# Nanobody variants against a clostridial HepT-like protein

The target is a HepT-like domain-containing protein from Clostridia: MNSRYLTLSGRIKQEISEIKMCIERAKKAWIRAKESSDPLYLDSVALNLHDFYSGLERVFELIAENVNETKSTGGNWHQELLRQMATEIPKIRPF

The starting nanobody, numbered sequentially along its chain, is: DVQLQASGGGSVQAGGSLRLSCVASQNIFDFYVMGWYRQVPGSQRERVALIGNSGTTYAGSVEGRFTISRDNAKNSIYLQMNNLKPEDSAVYYCRAISDGSYWGQGTQVTVSS

Modelled complex:
Amino acid sequence: MNSRYLTLSGRIKQEISEIKMCIERAKKAWIRAKESSDPLYLDSVALNLHDFYSGLERVFELIAENVNETKSTGGNWHQELLRQMATEIPKIRPF
Amino acid sequence: DVQLQASGGGSVQAGGSLRLSCVASQNIFDFYVMGWYRQVPGSQRERVALIGNSGTTYAGSVEGRFTISRDNAKNSIYLQMNNLKPEDSAVYYCRAISDGSYWGQGTQVTVSS
Repeated sequence: MNSRYLTLSGRIKQEISEIKMCIERAKKAWIRAKESSDPLYLDSVALNLHDFYSGLERVFELIAENVNETKSTGGNWHQELLRQMATEIPKIRPF
Repeated sequence: DVQLQASGGGSVQAGGSLRLSCVASQNIFDFYVMGWYRQVPGSQRERVALIGNSGTTYAGSVEGRFTISRDNAKNSIYLQMNNLKPEDSAVYYCRAISDGSYWGQGTQVTVSS
């Protein structure tokens, strides 16, 4: 396996892990916001959603930065990356 | 039971700086959000700054002067307060939420002109 793909895969796995944390926190805070008048729970939802979208943007930037550098290899790395994302992300339910 | 230990308050002249610290008794990864609030006598506690995983938000009156940060390895958040004004004088509280809501002990900040 190309060492560049191992490094990219590792960076994206870390970003996906952080994205999962953010969405889980947002979901938990949303449940509490429906039960509480404390505005902090809604603030928590907003901050964790912001971090979720920022995390997605970083993943897409990583993909975009590396697409041109890999097209001469003919590899299927972006299909593998998208499959990894689909495996890691589909457990996250929308709000 | 979650404990939050706030420290770093004190007296400074206007234009000065202070750094507040808040150490949690558990892994701060488990909180949905942490932050700093302040209270002037006769008022409700007001939000100063909040921090999630990396995102932050600030009250307009402190934006550009205060910086919230976190250090997961030390289970801590911080508030760097620069260019302090007499209006920043208050008791500062750190706060965290998860399934419960937790407050630290207050730490007094006094800014004299």

All structures and binding outcomes here are computational estimates, and none has been measured.

## 1. Binder Phe31 and Thr57

Would a variant with tyrosine in place of Phe31 and isoleucine in place of Thr57 bind less well than its parent, the starting design?

Yes, it is predicted to bind less well. In the parent, Phe31 in CDR1 makes a backbone hydrogen bond to target Arg25, and Thr57 in CDR2 grazes target Leu47. The variant has no reliable pose, so the cause is unclear.

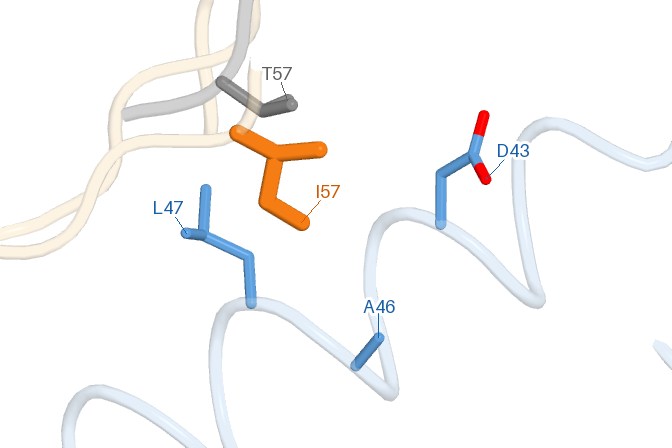
Isoleucine in place of Thr57 near target Asp43, Ala46 and Leu47, with the old side chain gray, the new one orange and the target blue. Dashes in these pictures mark polar contacts in a single prediction; the text goes by what most predictions agree on, which may be fewer bonds.

## 2. Binder Tyr32

If only improvements are worth making, does threonine in place of Tyr32 qualify?

It doesn't; predicted binding goes down. This CDR1 tyrosine lies against target Arg25, Lys28 and Ala29, with backbone hydrogen bonds to Ser44 and Asn48. Losing the ring may cost packing in this parent, but the variant's pose is too uncertain to tell.

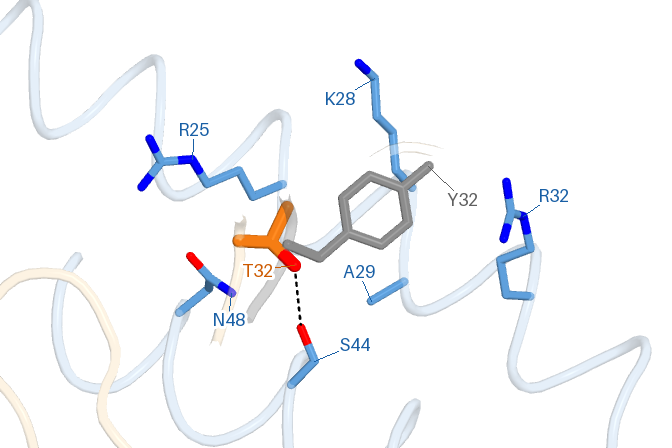
Threonine in place of Tyr32, with target Arg25, Lys28, Ala29 and Asn48.

## 3. Binder Phe31 and Leu50

Does tyrosine in place of Phe31, with tryptophan in place of Leu50, help or hurt?

It hurts predicted binding badly, and no dependable pose emerges. Leu50 in CDR2 rests against target Leu40 and Asp43, where tryptophan may be too bulky, though neither mutation is tested alone.

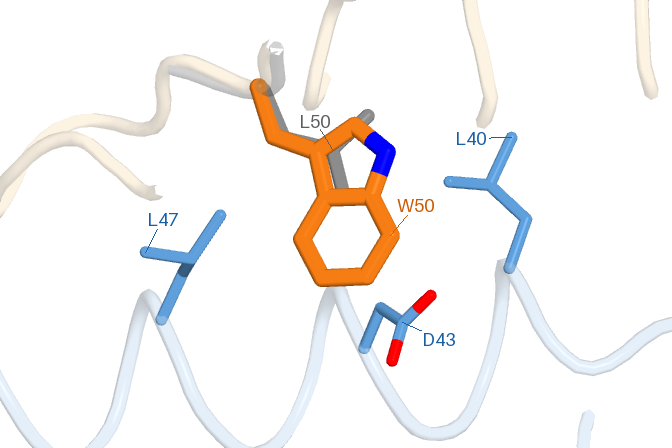
Tryptophan in place of Leu50, laid onto the parent's pose beside target Leu40, Asp43 and Leu47.

## 4. Binder Gly55

Would alanine in place of Gly55 weaken binding?

No, it is predicted to bind better. This CDR2 position keeps its backbone hydrogen bond to target Asp51 and now also touches Leu47 and His50. The added methyl group probably fills a small gap against the helix. This variant becomes the parent.

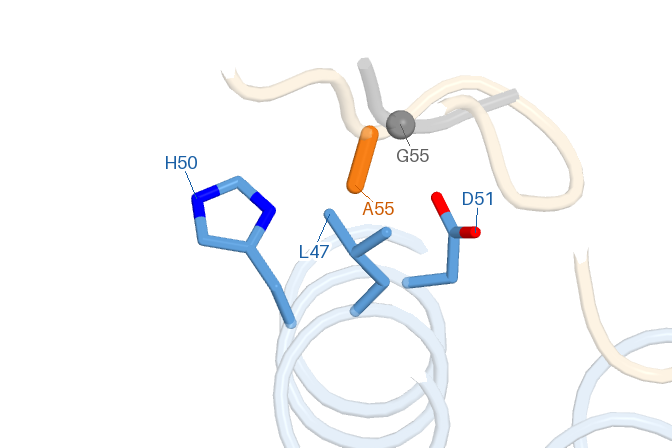
Alanine in place of Gly55, with target Leu47, His50 and Asp51.

## 5. Binder Phe29 and Ser54

Is leucine in place of Phe29, with glutamate in place of Ser54, worth a slot reserved for better binders?

It is; predicted binding goes up. Leu29 in CDR1 gives up contact with target Met21 but keeps the backbone bond to Arg25. Glu54 in CDR2 trades a side-chain hydrogen bond to target Asp51 for a salt bridge to Arg58, while approaching the like charges of Glu18 and Asp51. Neither mutation can claim the gain alone, and both are carried forward.

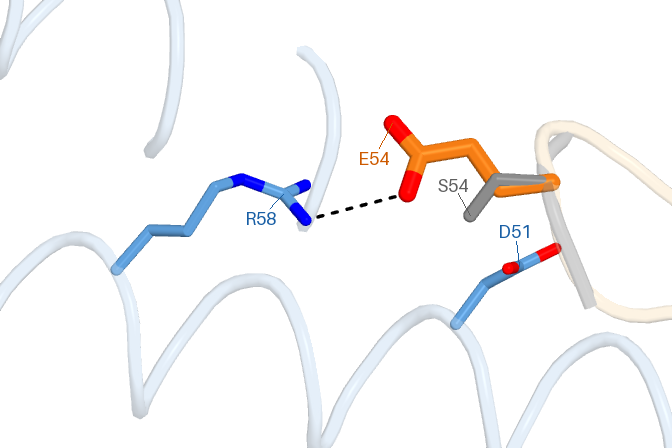
Glutamate in place of Ser54, with target Asp51 and Arg58.

## 6. Binder Tyr32 and Ile97

Does threonine in place of Tyr32, with aspartate in place of Ile97, help or hurt?

It helps, by prediction. Thr32 loses target Ala29 but retains Arg25, Lys28 and the backbone bond to Asn48. In CDR3, Asp97 keeps target Leu40, loses Tyr41 and forms a salt bridge with Arg32. Binder Ser98 gains a backbone bond to that arginine, and binder Asp99 pairs with target Lys28.

Threonine alone fared worse in an earlier parent, so the acidic loop meeting this basic patch is a plausible, unproven explanation. Both mutations join the parent.

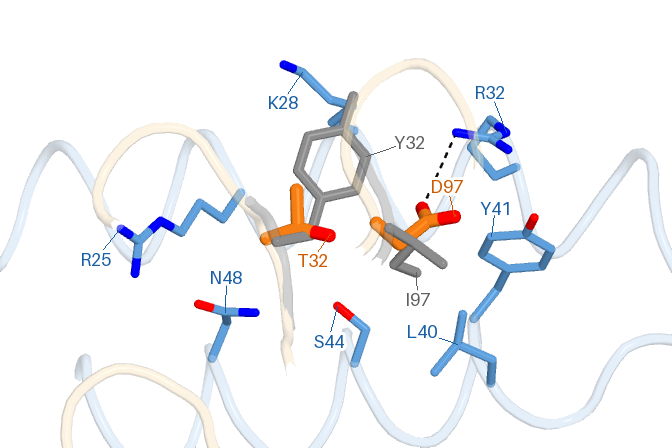
Threonine in place of Tyr32 and aspartate in place of Ile97, with target Arg25, Lys28, Arg32 and Leu40.

## 7. Binder Leu29 and Asn53

Would isoleucine in place of Leu29, with leucine in place of Asn53, bind less well than the parent?

No, about as well in the prediction. Ile29 reaches target Met21, while Leu53 in CDR2 loses asparagine's hydrogen bond to target Arg25 but keeps the contacts with Asp51. The changes may cancel, or both may matter little. The parent stays.

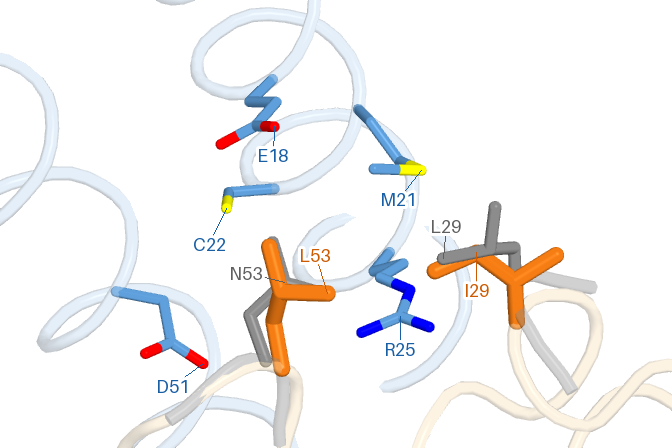
Isoleucine in place of Leu29 and leucine in place of Asn53, with target Met21, Arg25 and Asp51.

## 8. Binder Thr57

With a budget only for gains, does methionine in place of Thr57 qualify?

It doesn't; predicted binding is flat. The longer side chain keeps target Leu47 and also reaches Asp43, but greasy contact with a charged residue probably offers little.

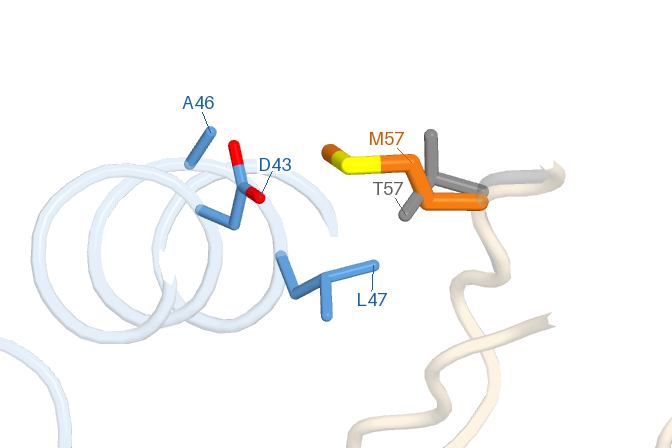
Methionine in place of Thr57, with target Asp43, Ala46 and Leu47.

## 9. Binder Ile51 and Gly52

Does leucine in place of Ile51, with arginine in place of Gly52, help or hurt?

It hurts predicted binding greatly. Both original CDR2 residues skim target Leu47, and Gly52 also skims Asp51. Arginine may not fit where glycine sits, but without a trustworthy pose this is conjecture.

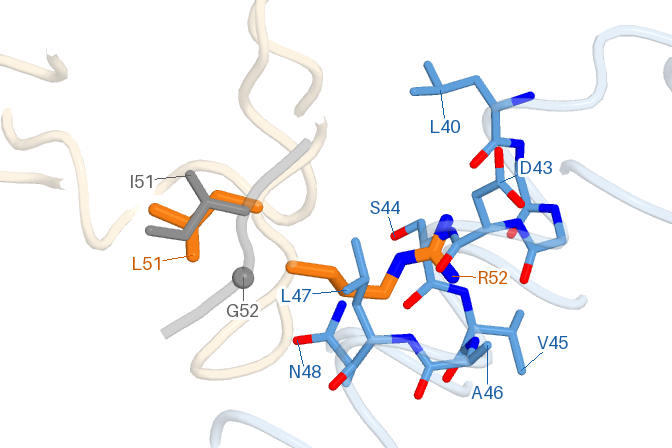
Leucine in place of Ile51 and arginine in place of Gly52, laid onto the parent's pose beside target Leu40 through Asn48.

## 10. Binder Phe31 and Ser101

Would arginine in place of Phe31, with tyrosine in place of Ser101, bind less well?

Yes, far less well by prediction. Arg31 swaps the backbone bond to target Arg25 for bonds to Ser44 and Asn48 and a salt bridge to Asp51. Tyr101 in CDR3 touches target Arg32, where serine had no steady contact. However, the pose shifts: binder Leu29 and Thr32 lose target Arg25, and Thr32 loses Asn48. The new contacts apparently cannot replace that arrangement.

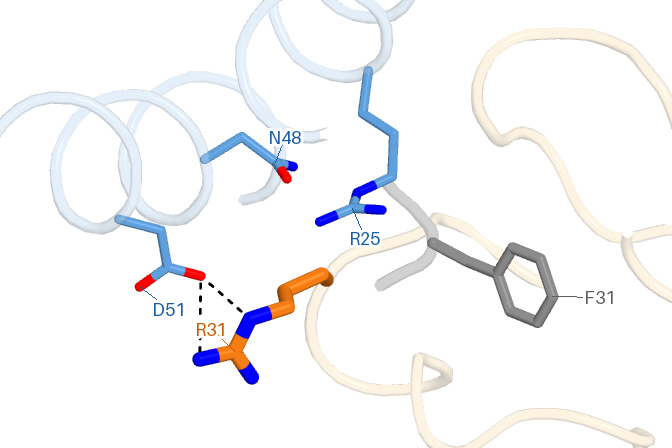
Arginine in place of Phe31 near target Arg25, Asn48 and Asp51, with the parent laid onto the new pose.

## 11. Binder Ala55 and Asp97

Does glycine in place of Ala55, with valine in place of Asp97, earn a place among the improvements?

It doesn't; predicted binding falls sharply. Gly55 loses target Leu47 and His50, while Val97 keeps target Leu40 but cannot pair with Arg32. Binder Asn53 also loses packing against target Asp51, and binder Ser98 its bond to Arg32. Both mutations probably contribute.

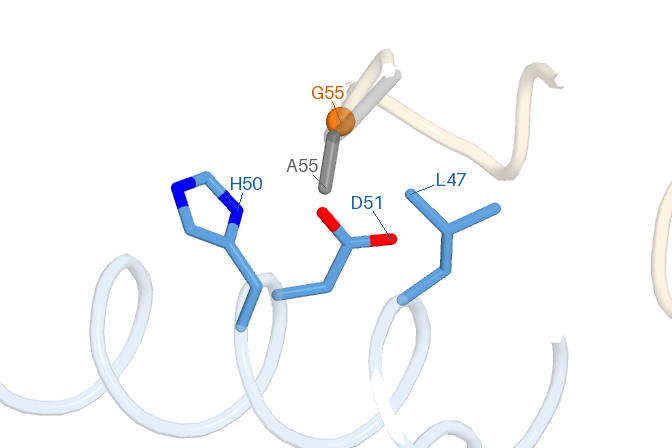
Glycine in place of Ala55, with target Leu47, His50 and Asp51.

## 12. Binder Gly52 and Thr56

Does lysine in place of Gly52, with tryptophan in place of Thr56, help or hurt?

It severely hurts predicted binding and leaves no credible pose. Both CDR2 positions only brush target Leu47 in the parent. A second poor result with a long residue at 52 suggests crowding, although each came with another mutation.

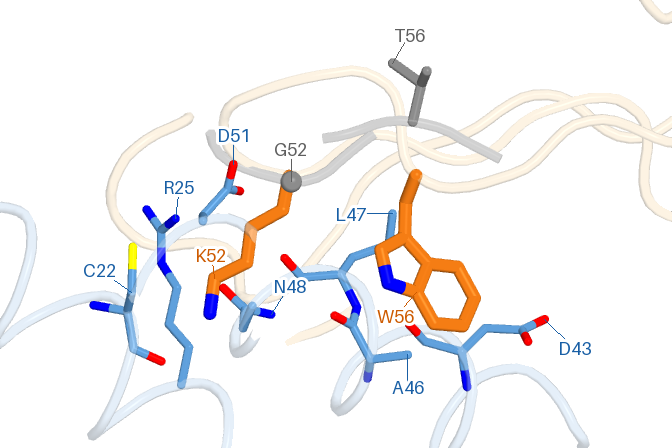
Lysine in place of Gly52 and tryptophan in place of Thr56, laid onto the parent's pose near target Leu47, Asn48 and Asp51.

## 13. Binder Glu54 and Asp97

Would serine in place of Glu54, with leucine in place of Asp97, weaken binding?

Yes, it is predicted to bind less well. Ser54 exchanges the salt bridge to target Arg58 for a hydrogen bond to Asp51. Leu97 adds target Tyr41, and binder Thr32 gains a bond to Ser44. But CDR3 loses its salt bridges to target Arg32 and Lys28 and the backbone bond from binder Ser98, which the extra packing seemingly cannot repay.

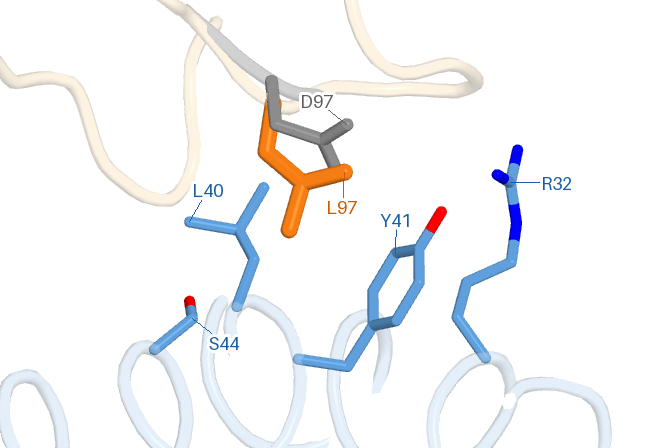
Leucine in place of Asp97, with target Arg32, Leu40 and Tyr41.

## 14. Binder Leu50 and Asp99

If only gains count, does tyrosine in place of both Leu50 and Asp99 qualify?

It doesn't; predicted binding drops steeply. Tyr50 touches target Leu40, Asp43 and Leu47, just as leucine does. Tyr99 replaces the salt bridge to target Lys28 with packing and adds a backbone bond to Arg32. These contacts do not explain so large a loss, though both variants with an aromatic residue at 50 fare badly.

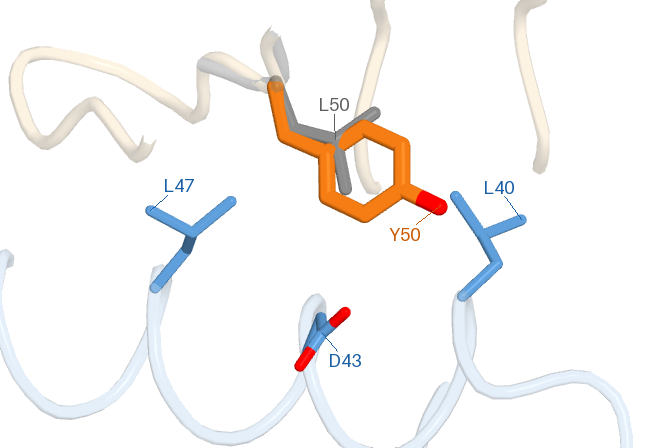
Tyrosine in place of Leu50, with target Leu40, Asp43 and Leu47.

## 15. Binder Glu54

Does serine in place of Glu54, on its own, help or hurt?

Neither, by prediction. Losing the salt bridge to target Arg58 is perhaps balanced by hydrogen bonding to Asp51 instead of repelling it. This points to Leu97 as the cause of the loss in variant 13. The parent keeps Glu54.

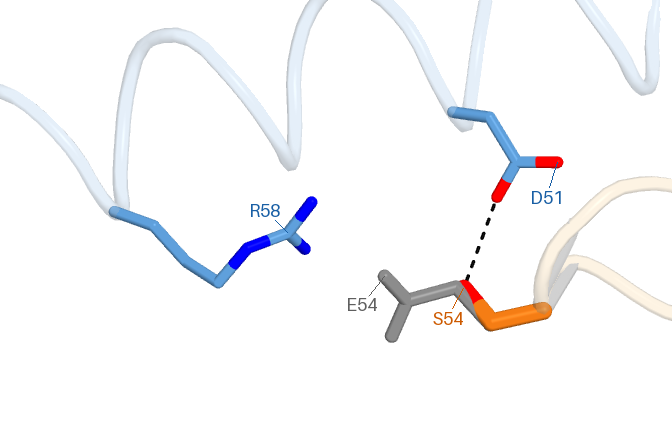
Serine in place of Glu54, with target Asp51 and Arg58.

## 16. Binder Ala55 and Ser98

Would glycine in place of Ala55, with aspartate in place of Ser98, bind less well?

Yes, predicted binding is much weaker. Gly55 loses all steady target contact, and binder Asn53 again stops packing against target Asp51. Asp98 loses the backbone bond to target Arg32 and only grazes Lys28. The result fits the value of Ala55, though Asp98 may share the blame.

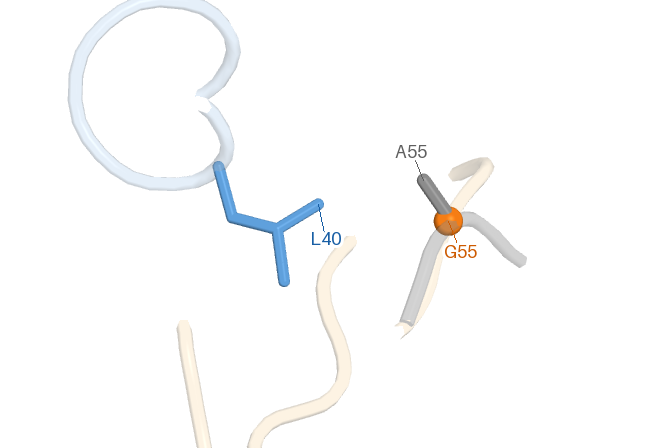
Glycine in place of Ala55, with target Leu40 and the parent laid onto the new pose.

## 17. Binder Leu29

Does lysine in place of Leu29 merit a budget meant for improvements?

It doesn't; predicted binding is level. Lys29 keeps the backbone bond to target Arg25 and adds a salt bridge to Glu18, but binder Asp99 loses its bridge to target Lys28. One pairing may offset the other.

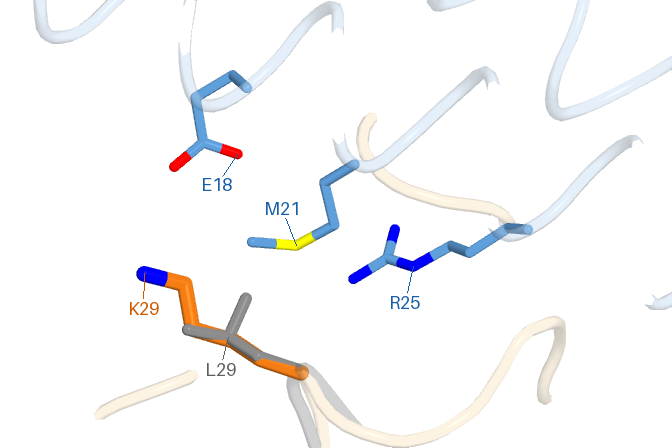
Lysine in place of Leu29, with target Glu18, Met21 and Arg25.

## What this target favors

The best design is variant 6, carrying Leu29, Thr32, Glu54, Ala55 and Asp97: DVQLQASGGGSVQAGGSLRLSCVASQNILDFTVMGWYRQVPGSQRERVALIGNEATTYAGSVEGRFTISRDNAKNSIYLQMNNLKPEDSAVYYCRADSDGSYWGQGTQVTVSS

It is predicted to bind far better than the starting design, with moderate confidence in the modelled interface.

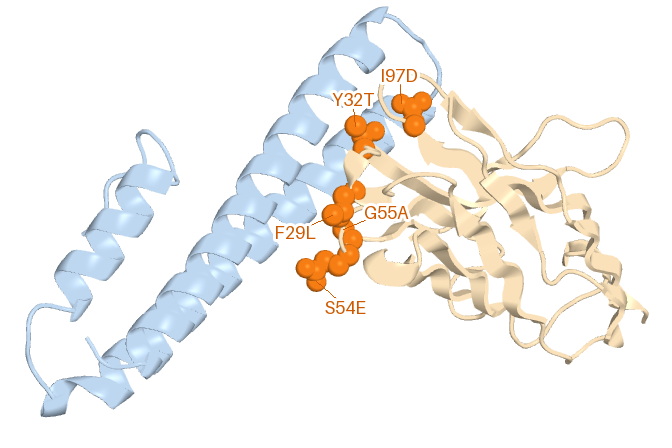
The final complex, target pale blue and binder pale orange, with side chains that differ from the start as orange spheres.

The predictions most clearly favor alanine at binder position 55, against target Leu47 and His50, and aspartate at 97, facing target Arg32. Binder Val33, Leu50 and Arg95 cover target Leu40, while binder Arg47 and Arg95 pair with target Asp43 and Asp38, although only Leu50 among these was varied. Backbone bonds hold CDR1 to target Arg25 and Asn48, and CDR2 to Asp51. Binder positions 29, 54 and 57 allow some latitude, and Thr32 is supported only alongside Asp97.

The predictions disfavor glycine at binder position 55 and hydrophobic residues at 97. More tentatively, since these mutations came only in pairs, they disfavor aromatic residues at 50, long side chains at 52 and replacing Phe31.